The target is a DUF551 domain-containing protein.

Target sequence: MRLKITNIRDQGDLDKERIVMKVESAGNVGEFLLIQSAHLNNAVTNDVYHTYWFPDKSVNVGDFVVLYTKVGKNSEKPFKDVKSHFFYWGKTKTIWDRDDCAAVLMHAPEWESFKTE

Starting nanobody, numbered sequentially along its chain: EVQLVESGGGVVQPGGSLRLSCAASGFTLGLYVMYWYRQAAGIERELIASIGSKGETEYVDSVKGRFTISRDNSENTMYLQMNSLRAEDTGLYYCAKEAPPDPDSSDDPLDFADVWGQGTLVTVSS

In silico complex, binder last:
């Protein structure tokens, strides 16, 4: 599956601030993490500020995937001849209205978990 | 960087034909709804044709049957074939890429697009 960040919109406006992605080949968006990392000397670093792991959801080629910063309920709507899939990070403050960070989209189709008692 | 570059405009007599091209870079044109707009002197840009990511086309009545929108995904390029041109077709022609989903967007056709080319001039002189 391929997913590409195309825009960050309305930075600084919590109600509208969002990151927009385009589905370039179909699959499960739950294989992806959206990460805000520090950006220094024209490169992202491994200093991670915020992480969003998408829930499992099938998406088709040409669909939009939109991640709002704010609180909201996940949904999908028709958008022209494709679908837009809306996700919500659940934050109470904007995070993209700064120039010392960048968005990182990680494709992680495999993972393991561990829980202590 | 996302860019659109129009070409193929020129001067043509009424009843003539032109083919406009819109070369896209920085994105895969075939994944988006793409638009042609035109602007005559002293009026707003108007949407005249669209092609969807699945190939469906739409036209305004004033150009339907005369203009054909198409694309070549291997060249990342969209076209507008204009036949039976009339003096009222004179204007600056723009290609445009669909805007991403926006909960505040209106039904205004000018809000459908977020990236525009610089335009190519079509003059139909009698």
């Amino acid at each position: 599956m391929r997913l590409k960040i195309t825009n960050i919109r309305d930075q600084g406006d919590l109600d509208k601030e969002r990151i927009v992605m385009k589905v370039e080949s179909a699959g499960n968006v739950g294989e992806f993490l959206l990460i805000q990392s520090a950006h220094l000397n024209n490169a992202v670093t491994n200093d991670v500020y915020h992480t969003y792991w998408f829930p499992d959801k099938s998406v088709n080629v040409g669909d939009f995937v939109v991640l709002y910063t704010k609180v909201g309920k996940n949904s999908e709507k028709p958008f022209k001849d494709v679908k837009s899939h809306f996700f919500y990070w659940g934050k109470t403050k904007t995070i993209w209205d700064r120039d010392d960070c960048a968005a990182v989209l990680m494709h992680a189709p495999e993972w393991e978990s561990f829980k202590t008692e | 960087e996302v860019q659109l570059v129009e070409s193929g405009g020129g001067v043509v007599q009424p009843g003539g034909s032109l083919r406009l091209s819109c070369a896209a870079s920085g994105f895969t044109l075939g994944l988006y709804v793409m638009y042609w707009y035109r602007q005559a002197a002293g009026i707003e840009r108007e949407l005249i044709a669209s092609i969807g990511s699945k190939g469906e086309t739409e036209y305004v009545d004033s150009v339907k049957g005369r203009f054909t929108i198409s694309r070549d995904n291997s060249e990342n390029t969209m076209y507008l074939q204009m036949n039976s041109l009339r003096a009222e077709d004179t204007g600056l022609y723009y290609c445009a890429k669909e805007a991403p989903p926006d909960p505040d967007s209106s039904d205004d056709p000018l809000d459908f697009a977020d990236v525009w080319g610089q335009g190519t001039l079509v003059t139909v002189s009698s």

All structures and binding outcomes here are computer predictions, not measurements.

## Mutant 1: Tyr32Trp

The binder's Tyr32, in CDR1, rests against target Lys22 and Phe64. Does Tyr32Trp leave predicted binding intact?

Result: No, it severely impairs it. No reliable bound arrangement emerges, perhaps because the larger ring cannot fit where tyrosine sits.

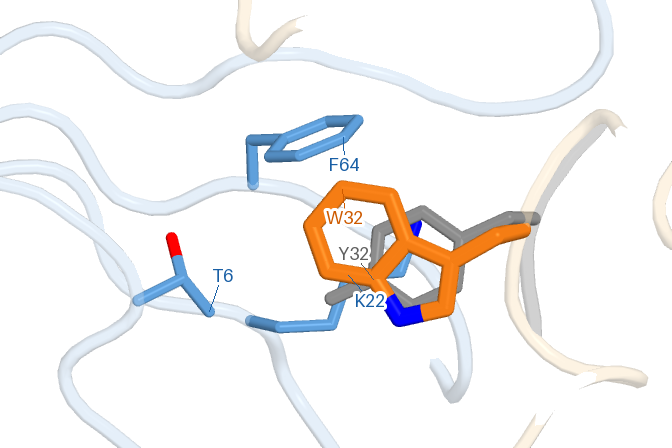
Tyr32Trp, with the old side chain gray, the new one orange, and target Thr6, Lys22 and Phe64 blue. The close-ups each come from a single predicted structure, whose polar contacts are dashed; a bond that most other predictions lack is treated as absent in the text.

## Mutant 2: Glu56Thr

In CDR2, Glu56 touches target Asp81, which is also negatively charged. For predicted binding, is Glu56Thr an upgrade or a downgrade?

Result: An upgrade, and it becomes the parent. Thr56 hydrogen-bonds to Asp81 through both backbone and side chain, probably replacing repulsion with attraction. Other contacts shift too: binder Glu58 gains a salt bridge to target Lys80, and binder Tyr35 and Phe112 replace Pro101 against target Phe79.

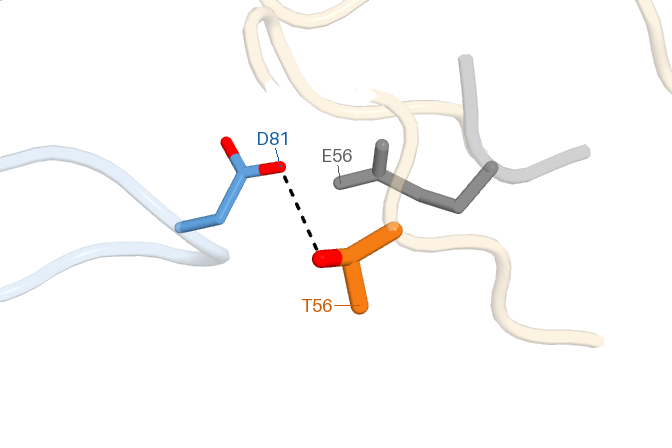
Glu56Thr beside target Asp81.

## Mutant 3: Pro101Ala

Pro101 in CDR3 lies against target Phe64, Ser84 and Phe86. How does Pro101Ala compare with the parent in predicted affinity?

Result: It falls far short, and its placement on the target is uncertain. This parent may depend on the proline ring for packing or loop stiffness.

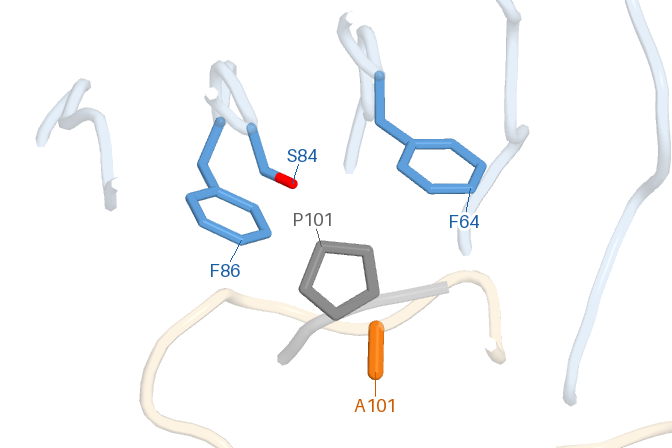
Pro101Ala overlaid on the parent's pose, with target Phe64, Ser84 and Phe86.

## Mutant 4: Pro100Val

The binder's neighboring Pro100 contacts target Val20. Does Pro100Val preserve modelled binding?

Result: No, it weakens it greatly, leaving no convincing complex. Valine is also nonpolar, so the loss may reflect proline's role in shaping CDR3.

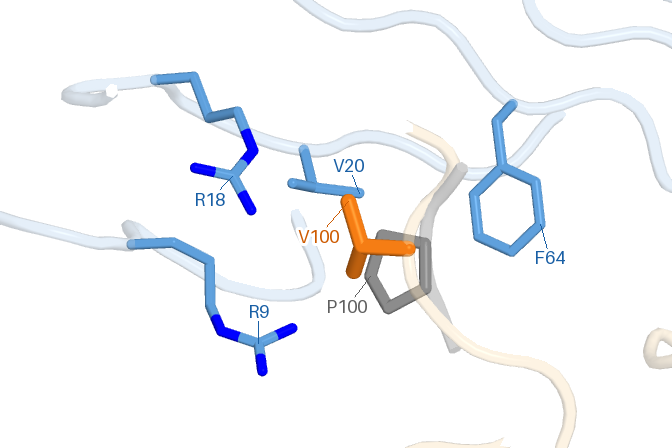
Pro100Val with target Arg9, Arg18, Val20 and Phe64.

## Mutant 5: Ser53Val

Ser53 in CDR2 hydrogen-bonds through its backbone to target Asp81. Is Ser53Val a step up or down in predicted binding?

Result: A large step up, and it is carried forward. Val53 keeps that bond and adds packing against target Gly62 and Val82. Its methyl groups likely cover a nonpolar patch that serine cannot.

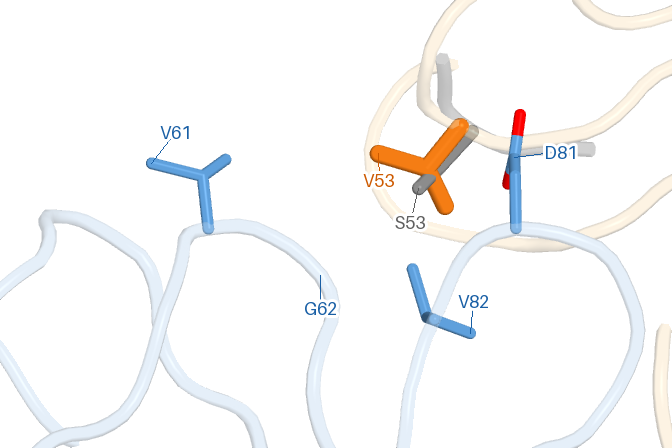
Ser53Val with target Val61, Gly62, Asp81 and Val82.

## Mutant 6: Val33Met

Val33 in CDR1 leans on target Lys80. How does the expected affinity of Val33Met compare with the parent's?

Result: It falls short. Met33 still touches Lys80, so the contacts do not explain the loss.

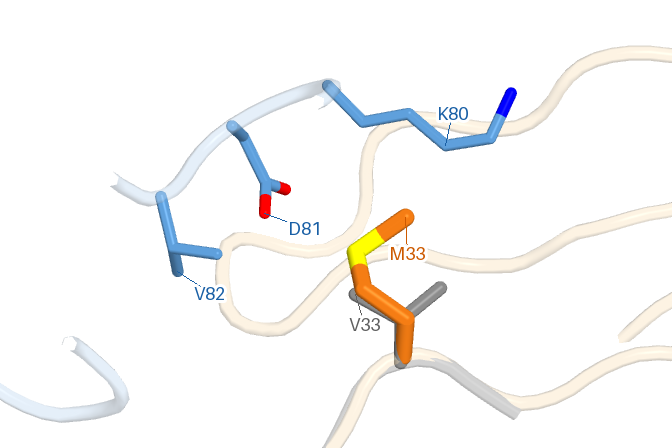
Val33Met with target Lys80, Asp81 and Val82.

## Mutant 7: Val53Tyr

The binder's Val53 sits against target Gly62 and Val82, its backbone bonded to Asp81. Does Val53Tyr leave computed binding intact?

Result: No, it impairs it sharply, and the binder cannot be placed with confidence. The site probably lacks room for an aromatic ring.

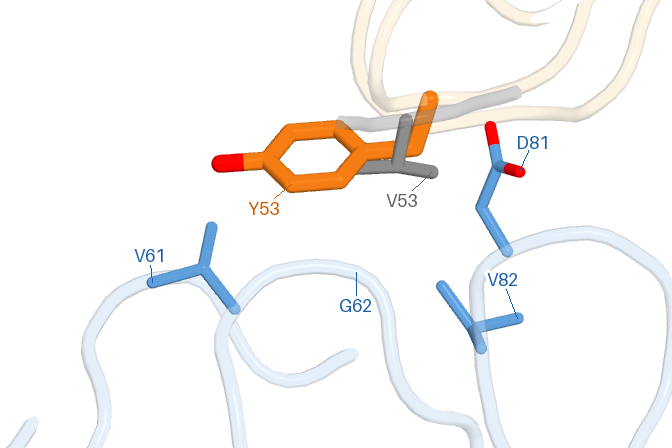
Val53Tyr with target Val61, Gly62, Asp81 and Val82.

## Mutant 8: Gly52Asn

Gly52 in CDR2 only grazes target Asp81. For modelled binding, is Gly52Asn an upgrade or a downgrade?

Result: A downgrade. Asn52 hydrogen-bonds to target Asp81 and the Lys80 backbone, but binder Val53, Lys54 and Thr56 lose their backbone bonds to Asp81. Adding a side chain seems to disturb the loop's grip.

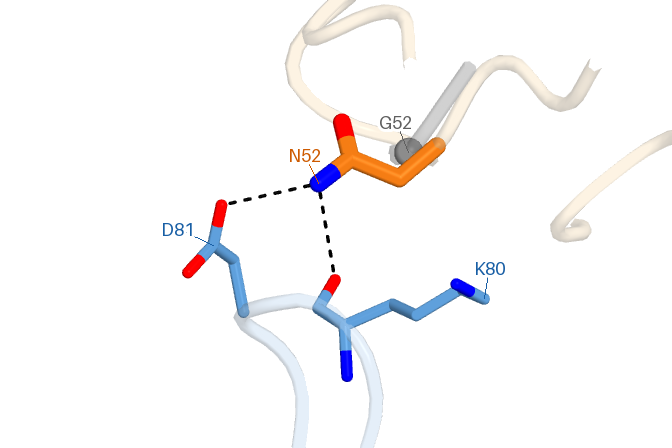
Gly52Asn beside target Lys80 and Asp81.

## Mutant 9: Pro101Met

The binder's Pro101 now meets target Phe64, Val66, Ser84 and Phe86. How does Pro101Met measure up in predicted affinity?

Result: It falls far below the parent. The binder docks differently, with Met101 merely brushing target Lys77 and Phe79. A long side chain may not fit the original site.

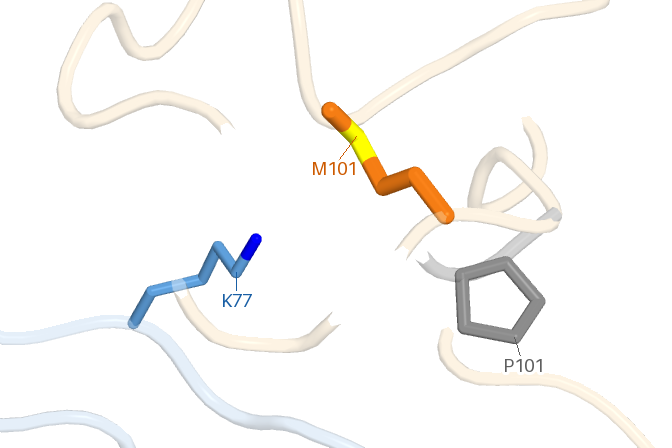
Pro101Met near target Lys77, with the parent overlaid on the new pose.

## Mutant 10: Leu31Lys

Leu31 in CDR1 contacts target Lys22 and Glu24, and its backbone hydrogen-bonds to Lys22. Does predicted binding survive Leu31Lys?

Result: No, it drops steeply, with no dependable bound structure. Although Glu24 offers an opposite charge, repulsion from Lys22 or the loss of leucine's packing may dominate.

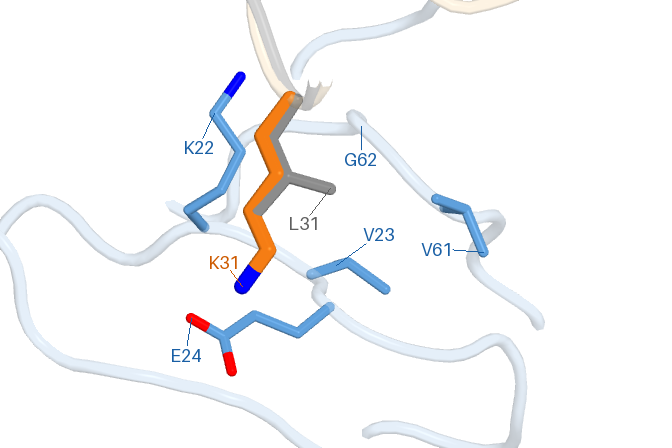
Leu31Lys overlaid on the parent's pose, with target residues including Lys22, Val23 and Glu24.

## Mutant 11: Lys54Asn

Lys54 in CDR2 touches and hydrogen-bonds to target Asp81. Is Lys54Asn an upgrade or a downgrade in expected binding?

Result: Neither; it is a sideways move, and the parent keeps lysine. Asn54 makes the same contacts, suggesting that a positive charge is unnecessary here.

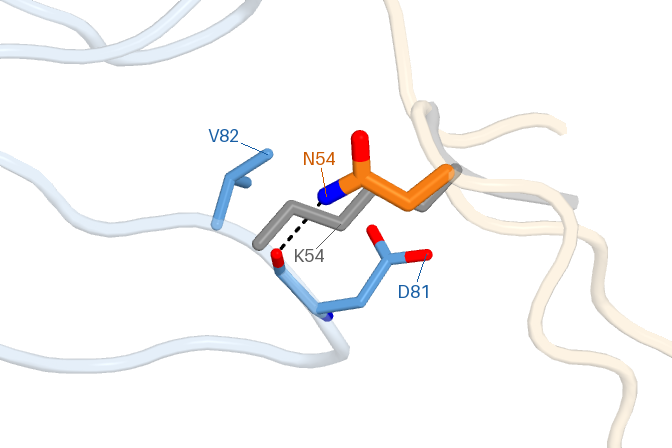
Lys54Asn beside target Asp81 and Val82.

## Mutant 12: Ser105Gly

Ser105 in CDR3 hydrogen-bonds to target Lys77. How does Ser105Gly compare with the parent in computed affinity?

Result: It matches the parent closely and is not kept. Gly105 makes no lasting target contact, so the bond appears to add little, perhaps because water can replace it.

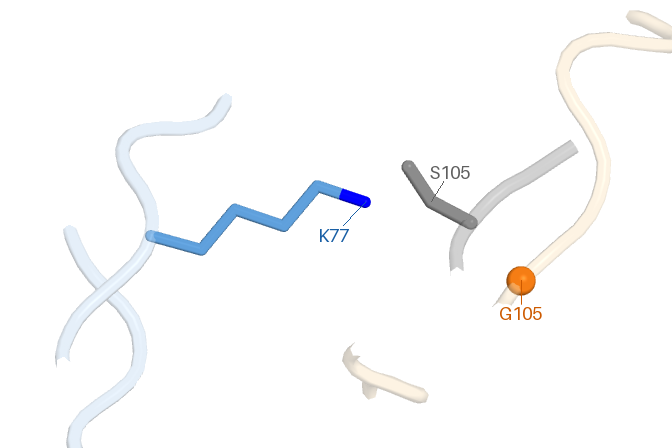
Ser105Gly near target Lys77.

## Mutant 13: Val53Ile

Isoleucine adds one carbon to binder Val53, which touches target Gly62 and Val82 and bonds to Asp81. Does Val53Ile leave predicted binding intact?

Result: No, it impairs it. Ile53 keeps those contacts, but binder Lys54 and Thr56 lose some of their hydrogen bonding to Asp81. The extra bulk may nudge CDR2 out of position.

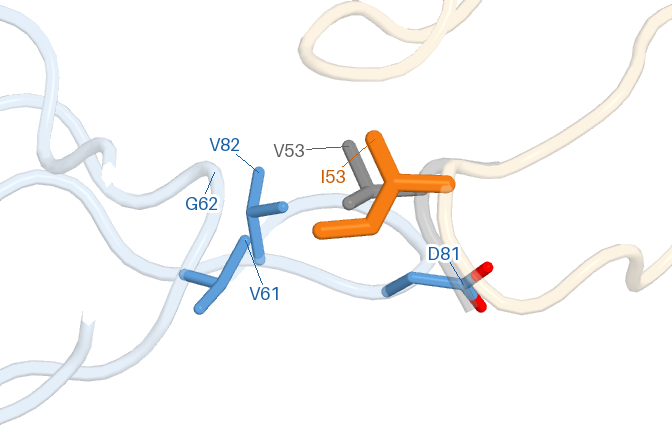
Val53Ile with target Val61, Gly62, Asp81 and Val82.

## Mutant 14: Glu98Gln

Glu98 in CDR3 rests on target Phe64; its starting salt bridge to target Lys22 is absent in this parent. Is Glu98Gln a step up or down in modelled binding?

Result: A step up, and it becomes the parent. Gln98 contacts both Phe64 and Phe79 of the target, although binder Lys54 loses its bond to the target's Asp81 backbone. A neutral amide is probably easier to bury against these rings than a charged carboxylate.

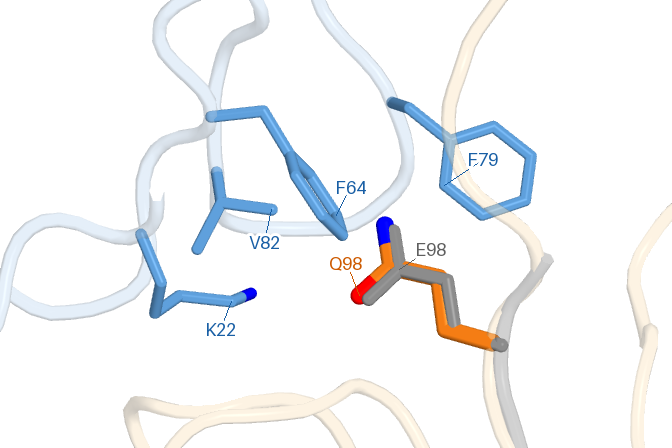
Glu98Gln with target Lys22, Phe64, Phe79 and Val82.

## Mutant 15: Tyr32Gln

The binder's Tyr32 still lies against target Lys22 and Phe64. How does Tyr32Gln compare with the parent in predicted affinity?

Result: It falls far short. Gln32 hardly reaches either residue, binder Val53 loses contact with target Val61, and binder Pro101 with target Val66. The tyrosine ring likely supplies packing that also steadies its neighbors.

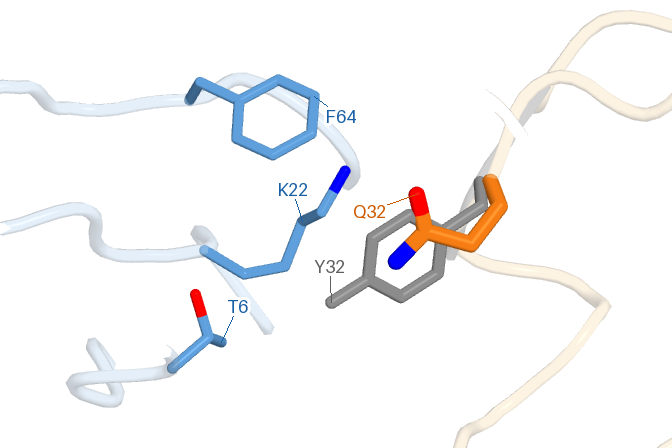
Tyr32Gln with target Thr6, Lys22 and Phe64.

## Mutant 16: Pro101Ala

In the current parent, Pro101 contacts target Phe64, Val66, Ser84 and Phe86. Does Pro101Ala leave predicted binding intact here?

Result: Yes, essentially untouched, though the parent keeps proline. Ala101 only skims Ser84 and Phe86, while binder Pro100 gains contact with Phe64, which may compensate. Since Mutant 3, where this mutation is very costly, the parent has acquired Ser53Val and Glu98Gln. They may make the interface more forgiving, but neither can be credited alone.

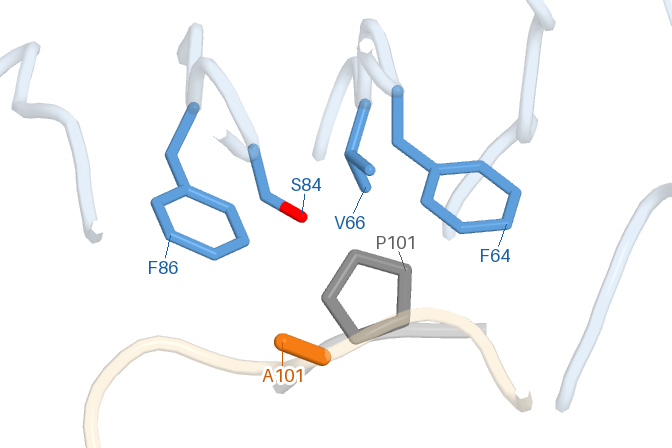
Pro101Ala with target Phe64, Val66, Ser84 and Phe86.

## What the predictions favor

The best design is Mutant 14, which carries Ser53Val, Glu56Thr and Glu98Gln and is predicted to bind far better than the start.

Final sequence: EVQLVESGGGVVQPGGSLRLSCAASGFTLGLYVMYWYRQAAGIERELIASIGVKGTTEYVDSVKGRFTISRDNSENTMYLQMNSLRAEDTGLYYCAKQAPPDPDSSDDPLDFADVWGQGTLVTVSS

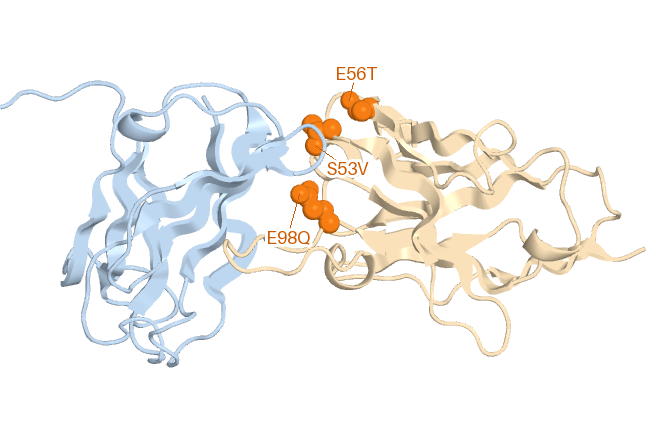
The final complex, with the target pale blue, the binder pale orange and the mutated side chains as orange spheres.

In CDR2, the predictions favor a close fit around target Asp81: glycine at binder position 52, valine at 53 to cover target Gly62 and Val82, and a neutral hydrogen-bonding threonine at 56. In CDR1, they favor Leu31 against target Lys22 and Glu24, Tyr32 against Lys22 and Phe64, and Val33 against Lys80.

CDR3 does best with neutral Gln98 on target Phe64 and Phe79, Pro100 by target Val20, and a compact residue at 101, where proline is more dependable than alanine. Binder positions 54 and 105 tolerate the substitutions tried.

The predictions argue against a negative charge at binder position 56 or 98, lysine at 31, and replacing Tyr32 or Pro100. They also disfavor bulkier side chains at 33, 52, 53 and 101, even when a larger residue adds contacts of its own.